# Editing a nanobody against a VapC family toxin

The target was a type II toxin-antitoxin system VapC family toxin from Candidatus Bathyarchaeota archaeon.

Target sequence: MDAMRLVDADILSYALFRKHDAHPYCWPLLQNAIHGRISVAIATVSMLEAYHALVEDYMVERDEAFRKLDALARSRRIKFLPMTIDIARKAIEVAKIHEVRSFDANLVASAETNGISVIMSNDKHVARLCRERGLILENPIPEEVTKKMRL

Starting nanobody: QVQLQESGGGLVQAGGSLRLSCAKSGRSSSINIMGWFRQAPGKEREFVAAIILRFNVTNYADSVKGRFTILRDKGMNTAYLQMNSLEPEDTAVYYCAAREPVRGFGRRKYFWGQGTQVTVSS

A model of the two together, with the target as the first chain:
Amino acid sequence: MDAMRLVDADILSYALFRKHDAHPYCWPLLQNAIHGRISVAIATVSMLEAYHALVEDYMVERDEAFRKLDALARSRRIKFLPMTIDIARKAIEVAKIHEVRSFDANLVASAETNGISVIMSNDKHVARLCRERGLILENPIPEEVTKKMRL
Amino acid sequence: QVQLQESGGGLVQAGGSLRLSCAKSGRSSSINIMGWFRQAPGKEREFVAAIILRFNVTNYADSVKGRFTILRDKGMNTAYLQMNSLEPEDTAVYYCAAREPVRGFGRRKYFWGQGTQVTVSS
Repeated sequence: MDAMRLVDADILSYALFRKHDAHPYCWPLLQNAIHGRISVAIATVSMLEAYHALVEDYMVERDEAFRKLDALARSRRIKFLPMTIDIARKAIEVAKIHEVRSFDANLVASAETNGISVIMSNDKHVARLCRERGLILENPIPEEVTKKMRL
Repeated sequence: QVQLQESGGGLVQAGGSLRLSCAKSGRSSSINIMGWFRQAPGKEREFVAAIILRFNVTNYADSVKGRFTILRDKGMNTAYLQMNSLEPEDTAVYYCAAREPVRGFGRRKYFWGQGTQVTVSS
């Protein structure tokens, strides 16, 4: 209900994979977004990243991964951010300046272009980029759980 | 690099059982999936089974469902393939496979063992 949050693909994939250690923390966030209890944006590229992770890294069946993401894509309460040439140009500049991967830069460029100051992610490279760009990083996953995930 | 060592292959009569082992070593801490493929003479390599090490989630080819079970040790360094009710058409070289996650759309690179022969006689 406060500021809009741009949600990274890692959070999406944890929310959509029930057996993930982070699922209990990411799934309620996604449910709140679907029901309009919190304001969330998702970059359309992050939807593709999440599909890839579900199928390739978590061995979710393709039809199931499709159904989950297609249902999410039909939400009327989530703002989906299209990839545009202006966002791509900004992402390339961000990647150059901060020496970060292009997908991390794209997330930040999408947030800045759409007036979003809060990014939800568990990625430490995204966290560093947020600090350098003056954006707020939120991680819904408790630190003790993230330590377990690194094992 | 990641190294995979298979063992447990051999000759068995139809209806019998065999257990294959594959141990990973080297710079292997980022490996998230291990599995088994097989290749019979004159045929393409085909998927048999896979396991997500951390979550103990398994997947099987239709041809082996109900007969084969993929397992891992608690330390997540060894995958096992328990093969029951073996048939002559299970005869193949069985290859251990392993892979790492990659952010974005990068290709998942498989690491392969050298293979172990399984022969099922009638």

None of these binders was made or tested; the structures and binding effects are all predictions.

## The CDR2 and CDR3 loops

We began with three edits in the binder's CDR2, numbering sequentially along each chain: Ile52 to Leu, Arg54 to Met and Phe55 to Gly. Ile52 had rested against the target's Tyr58 and Met59. Arg54 had formed a salt bridge with target Asp21 and reached Lys148 and Met149, while Phe55 had covered target Phe17, Lys19, His20 and Tyr58.

Predicted binding was reduced, and the nanobody could not be placed reliably. Losing a charge pair and an aromatic ring together probably left the loop little to hold with.

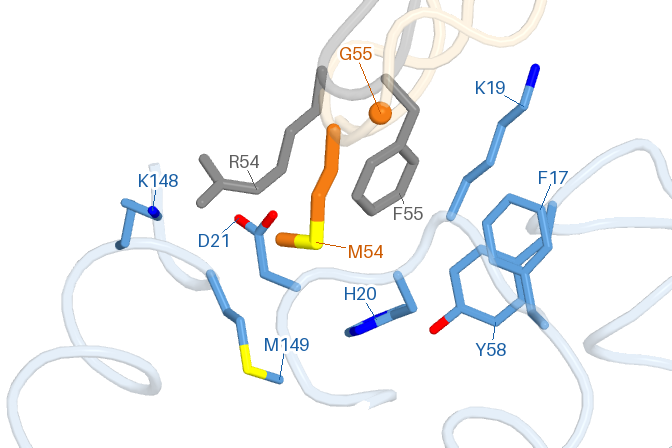
Arg54 to Met and Phe55 to Gly, with old side chains gray, new ones orange and target residues, including Phe17, Asp21 and Lys148, blue. Each close-up shows one of several predicted models, with close polar atoms joined by dashes; some don't hold up in repeat predictions, and the text doesn't count them.

The next variant paired Phe55 to Tyr, on that same patch, with Arg103 to His in CDR3. The arginine had made salt bridges with the target's Asp8, Glu49 and Asp104, close to its positively charged Arg101.

The modelled interface improved greatly, making this the best design so far. Tyr55 added a hydrogen bond to the backbone of target Asp21, His103 only grazed target Arg101, and binder Val102 gained contacts with target Glu56 and Asp57. The new hydroxyl, relief from charge repulsion, or both may have outweighed the lost salt bridges.

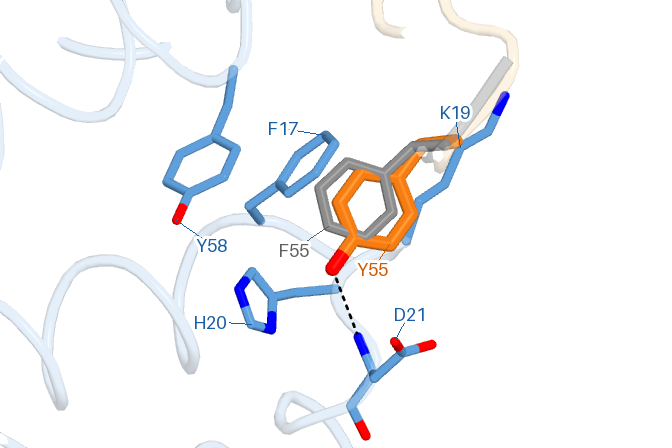
Phe55 to Tyr beside the target's Phe17, Lys19, His20, Asp21 and Tyr58.

On that new background came Arg54 to Val and Arg99 to Gly. Arg54 had held target Asp21 and Lys148, and Arg99 had hydrogen-bonded to the backbone of target Glu56.

The modelled interaction got much weaker, with no dependable arrangement of the complex. Neither replacement had a side chain capable of hydrogen bonding, so both loops may have lost a tether.

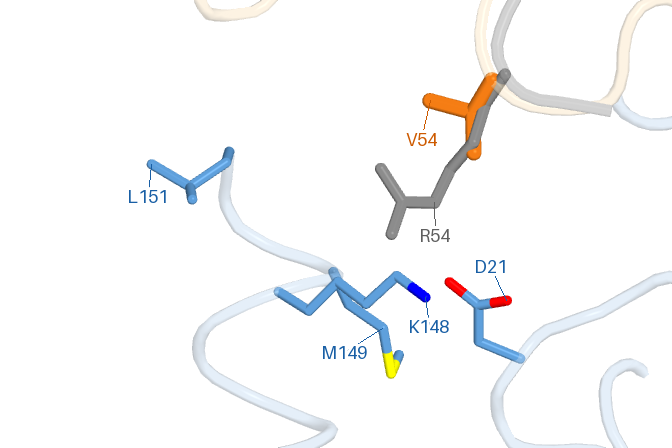
Arg54 to Val near the target's Asp21, Lys148, Met149 and Leu151.

## CDR3 and the target's helical surface

Phe105 to Asp and Arg108 to Asp were then tried together. Phe105 had nestled among the target's Val45, Leu48, Glu49, His52 and Phe103, and Arg108 had paired with its Glu56.

Predicted binding fell sharply, and the binder's position became uncertain. Two added negative charges probably sat badly on an already acidic surface, especially with one replacing a hydrophobic ring.

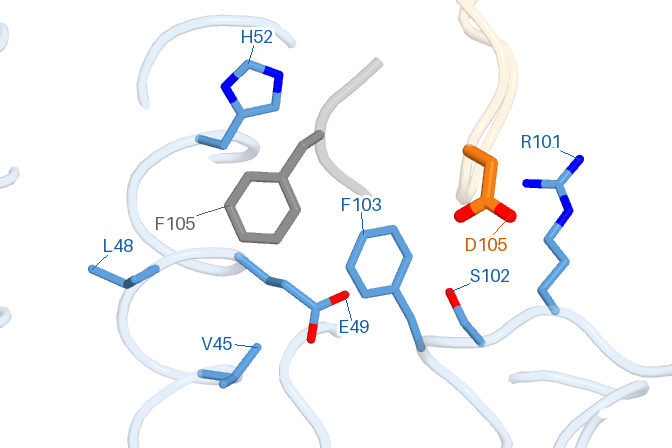
Phe105 to Asp, overlaid on the earlier complex, among target residues including Leu48, Glu49, His52 and Phe103.

What about Phe105 to Leu alone, exchanging the ring beside target Leu48 and Phe103 for a branched chain?

Predicted binding was essentially unchanged, and the edit was not kept. Leucine reached the same target residues except Val45, while binder Ile33 lost touch with target Met59. The site apparently needed hydrophobic bulk more than an aromatic ring.

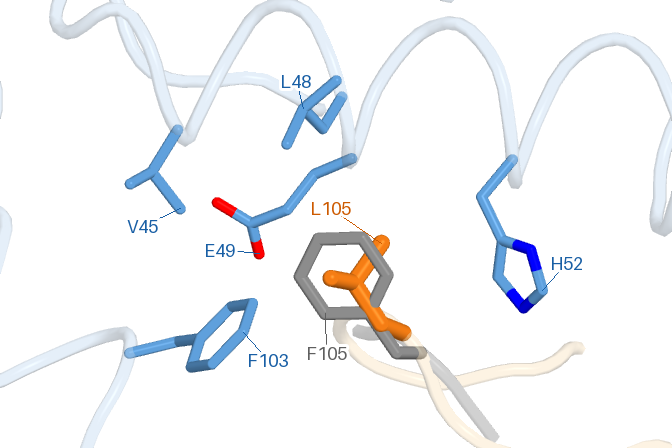
Phe105 to Leu with the target's Val45, Leu48, Glu49, His52 and Phe103.

Earlier in the same loop, the edit Pro101 to Arg replaced a binder residue that had only brushed target Asp57.

The modelled interface deteriorated markedly. The arginine did lie against Asp57, and polar contacts appeared elsewhere, but binder Val102 lost its hold on target Glu56 and Asp57, and binder Gly106 lost its backbone hydrogen bond to target His52. Proline's rigidity had probably shaped the loop for its neighbours.

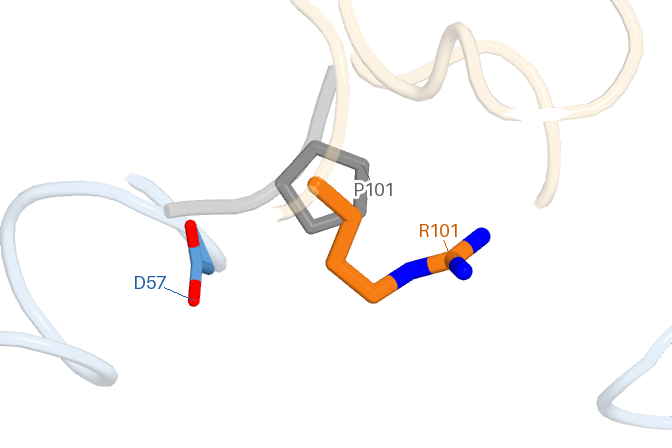
Pro101 to Arg next to the target's Asp57.

## CDR2 and the surface around target Asp21 and Met59

Back in CDR2, Ile52 to Val removed one carbon from the side chain that had leaned on the target's Tyr58 and Met59.

The modelled interaction got stronger, and this became the best design so far. Valine kept both contacts. Binder Ala50 now met target Met59, Tyr55 met target Tyr58, and Asn32 bonded to the backbone of target Asp57, although binder Val57 and Phe105 gave up some packing. The smaller residue may have let the loop settle closer.

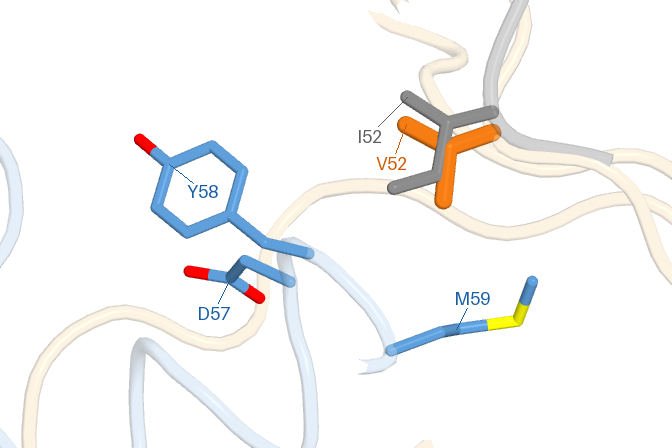
Ile52 to Val beside the target's Asp57, Tyr58 and Met59.

With valine in place, the next variant combined Arg54 to Pro and Tyr55 to Leu. The arginine had linked target Asp21 and Lys148, and the tyrosine had spanned target Phe17, Lys19, His20, Asp21 and Tyr58.

A large drop in predicted binding followed, leaving no trustworthy structure to inspect. Proline could not supply the salt bridge and might have bent the loop, while leucine lacked the ring's broad face.

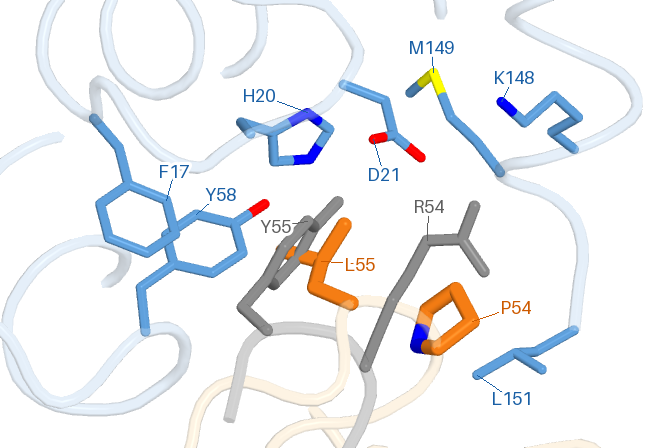
Arg54 to Pro and Tyr55 to Leu near target residues including Phe17, His20, Asp21 and Lys148.

Another pair was Ala50 to Met, where the alanine had touched target Met59, and Tyr55 to Glu, where the ring had lain between target Phe17 and Asp21.

Here predicted binding was greatly reduced, and no clear binding geometry emerged. Methionine may have crowded a tight spot, or glutamate may have been repelled by Asp21; this variant could not separate the two.

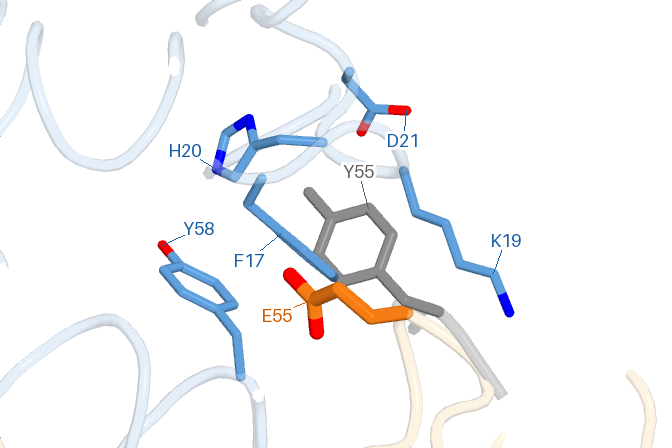
Tyr55 to Glu, overlaid on the earlier complex, with the target's Phe17, Lys19, His20, Asp21 and Tyr58.

Arg54 to Val then appeared on its own, replacing the side chain that had paired with target Asp21 and bonded to the backbone of target Lys148.

The modelled interaction weakened. Valine made only a glancing contact with target Leu151, which suggested that arginine's reach and charge were both useful here.

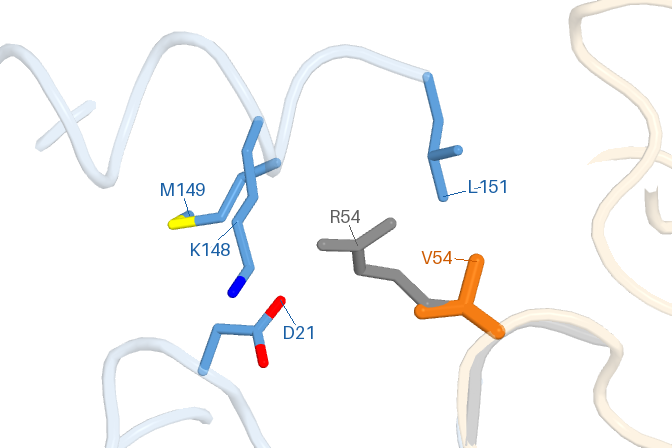
Arg54 to Val with the target's Asp21, Lys148, Met149 and Leu151.

Next, Val52 to Ile restored the original residue against target Tyr58 and Met59, while Tyr55 to Leu replaced the ring on the target's Phe17 patch.

The modelled interface deteriorated severely. Isoleucine kept valine's partners, but leucine scarcely reached target Phe17, Lys19 and Asp21, and binder Val57 slipped off target Phe17 and Met59. Isoleucine alone had already fared less well than valine, and the missing ring probably deepened the loss.

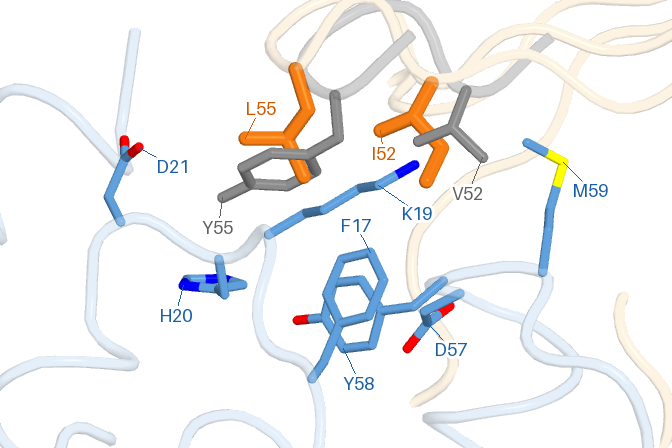
Val52 to Ile and Tyr55 to Leu among target residues including Phe17, Asp21, Tyr58 and Met59.

## The target's His52 region and Phe17 patch

Three CDR3 edits came together: Arg99 to Lys, Phe105 to Leu and Gly106 to Glu. Arg99 had bonded to the backbone of target Glu56, Phe105 had sat by target Leu48 and Phe103, and the backbone of Gly106 had bonded to target His52.

Predicted binding improved, and all three entered the best design so far. Lys99 kept the hydrogen bond and added a salt bridge to target Asp57, Leu105 occupied the hydrophobic site and touched His52, and Glu106 preserved the backbone bond. Binder His103 also settled against target Arg101. The new salt bridge was a plausible contributor, but no single edit could be credited.

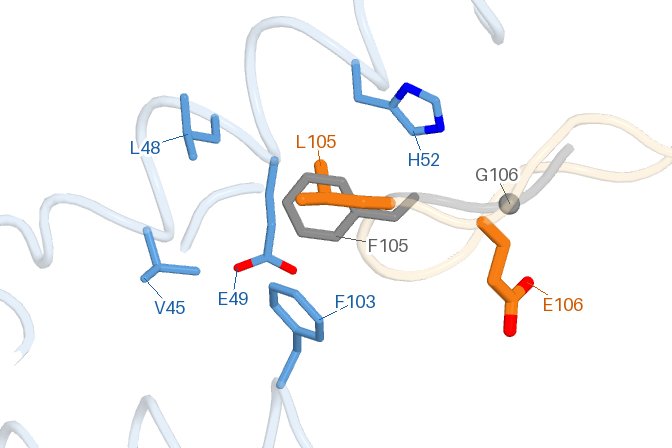
Phe105 to Leu and Gly106 to Glu by the target's Val45, Leu48, Glu49, His52 and Phe103.

From there, Tyr55 to Asn and Leu105 to Ala changed both loops. Tyr55 had covered its patch and hydrogen-bonded to target His20 and Asp21, while Leu105 had contacted target Leu48, Glu49, His52 and Phe103.

The modelled interaction became far weaker, and the complex could not be predicted with confidence. Both smaller side chains probably left too much surface unfilled.

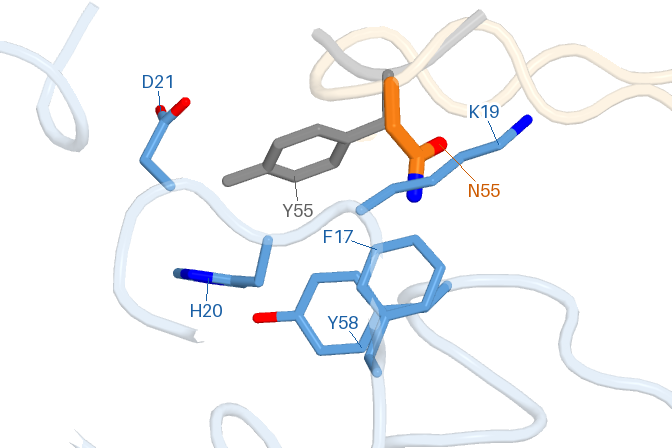
Tyr55 to Asn, overlaid on the earlier complex, beside the target's Phe17, Lys19, His20, Asp21 and Tyr58.

The following variant carried Pro101 to Ser, His103 to Arg and Leu105 to Phe. The proline had skimmed target Asp57, the histidine had rested on target Arg101, and the leucine had filled the site by target Leu48.

Predicted binding was much reduced. Yet serine hydrogen-bonded to Asp57, phenylalanine kept leucine's partners, and arginine formed salt bridges with target Asp8, Asp104 and Asp123. Repulsion from target Arg101, or a looser loop without proline, may have cost more than those bonds returned.

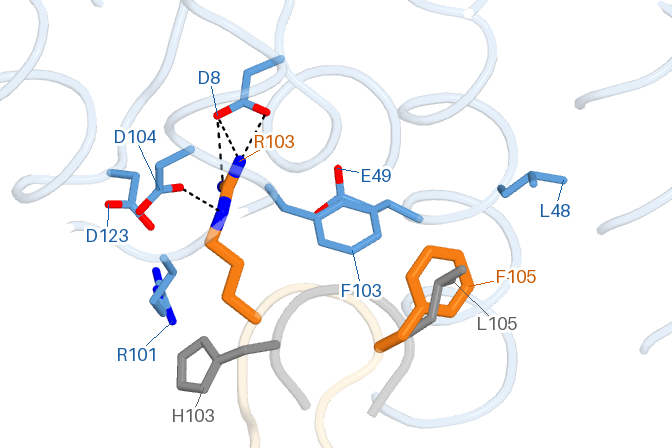
His103 to Arg and Leu105 to Phe near target residues including Asp8, Leu48, Arg101, Asp104 and Asp123.

Then came Val102 to Asp. This binder valine had lain against target His52 and Glu56, with its backbone bonded to target Asp57.

The result was a much poorer modelled interface. Aspartate gained a hydrogen bond to His52 but brought its negative charge close to Glu56 and Asp57, and binder Lys99 lost its bond to the Glu56 backbone. Repulsion was the likely cause.

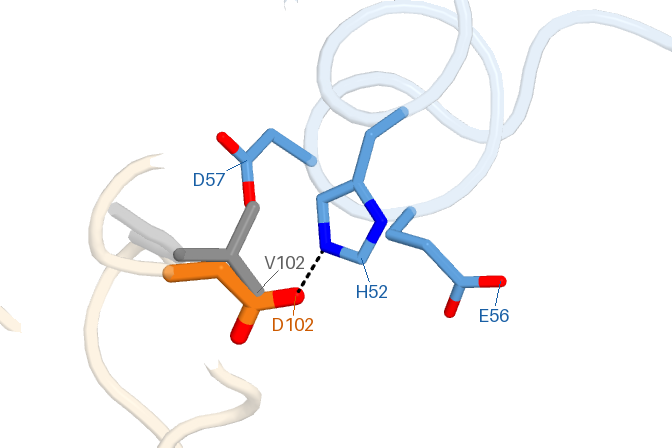
Val102 to Asp beside the target's His52, Glu56 and Asp57.

Tyr55 to Phe was combined with Gly104 to Arg. The tyrosine had hydrogen-bonded to target His20 and Asp21, whereas the glycine had made only faint contact with target Glu49, His52 and Phe103.

The modelled interaction got weaker. Phenylalanine retained most of the packing but neither hydrogen bond, and arginine formed salt bridges with target Asp8, Glu49, Asp104 and Asp123. The missing hydroxyl or the cost of burying a bulky charged group could have been responsible.

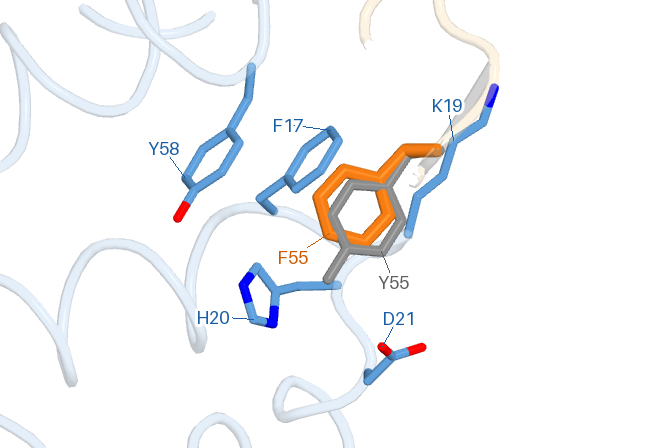
Tyr55 to Phe with the target's Phe17, Lys19, His20, Asp21 and Tyr58.

The edit Glu106 to Leu changed a binder residue whose only contact had been a backbone hydrogen bond to target His52.

Predicted binding dropped steeply. That bond survived, while in CDR2 Tyr55 lost its bond to the backbone of target Asp21, and Arg54 gained contacts with target Met149 and Leu151. These shifts did not readily explain so large an effect.

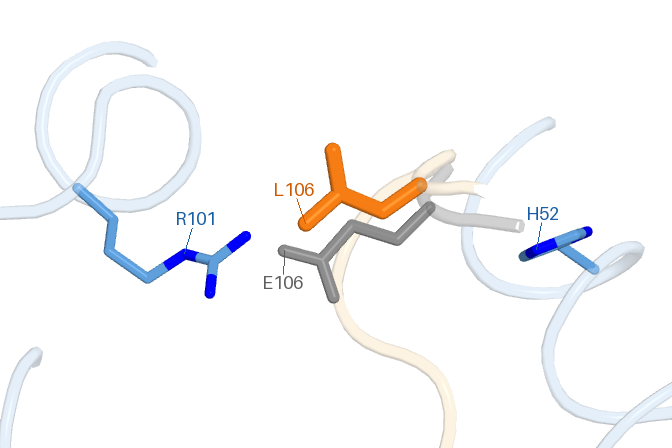
Glu106 to Leu near the target's His52 and Arg101.

## The whole interface

The best design overall carried Ile52 to Val, Phe55 to Tyr, Arg99 to Lys, Arg103 to His, Phe105 to Leu and Gly106 to Glu. Its interface was modelled with confidence, and its predicted binding was greatly improved over the start.

Final nanobody: QVQLQESGGGLVQAGGSLRLSCAKSGRSSSINIMGWFRQAPGKEREFVAAIVLRYNVTNYADSVKGRFTILRDKGMNTAYLQMNSLEPEDTAVYYCAAKEPVHGLERRKYFWGQGTQVTVSS

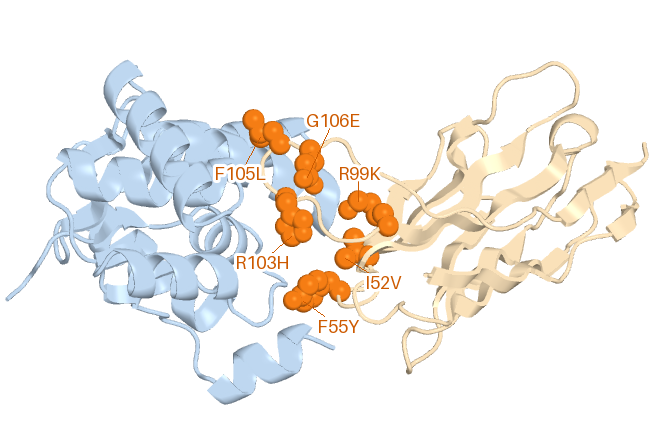
The final complex, with the target pale blue, the binder pale orange and side chains that differ from the start as orange spheres.

So what did this target want from a binder? In CDR2, the predictions favored tyrosine at position 55, offering a ring for the target's Phe17 patch and hydrogen bonds to its His20 and Asp21. They also favored a long, positive arginine at 54 for target Asp21 and a compact valine at 52 against target Tyr58 and Met59.

In CDR3, they favored proline at 101, an uncharged valine at 102, and leucine or phenylalanine at 105. Lysine at 99 and histidine at 103 belonged to the preferred combination, though neither was tried alone, and glutamate at 106 did far better than leucine for unclear reasons.

The predictions argued against removing the ring at binder position 55, shortening the arginine at 54, or placing an acid at 102, and probably at 105 or 108. Nor did they reward variants that reached into the target's acidic cluster with arginine at 103 or 104, however attractive those salt bridges looked.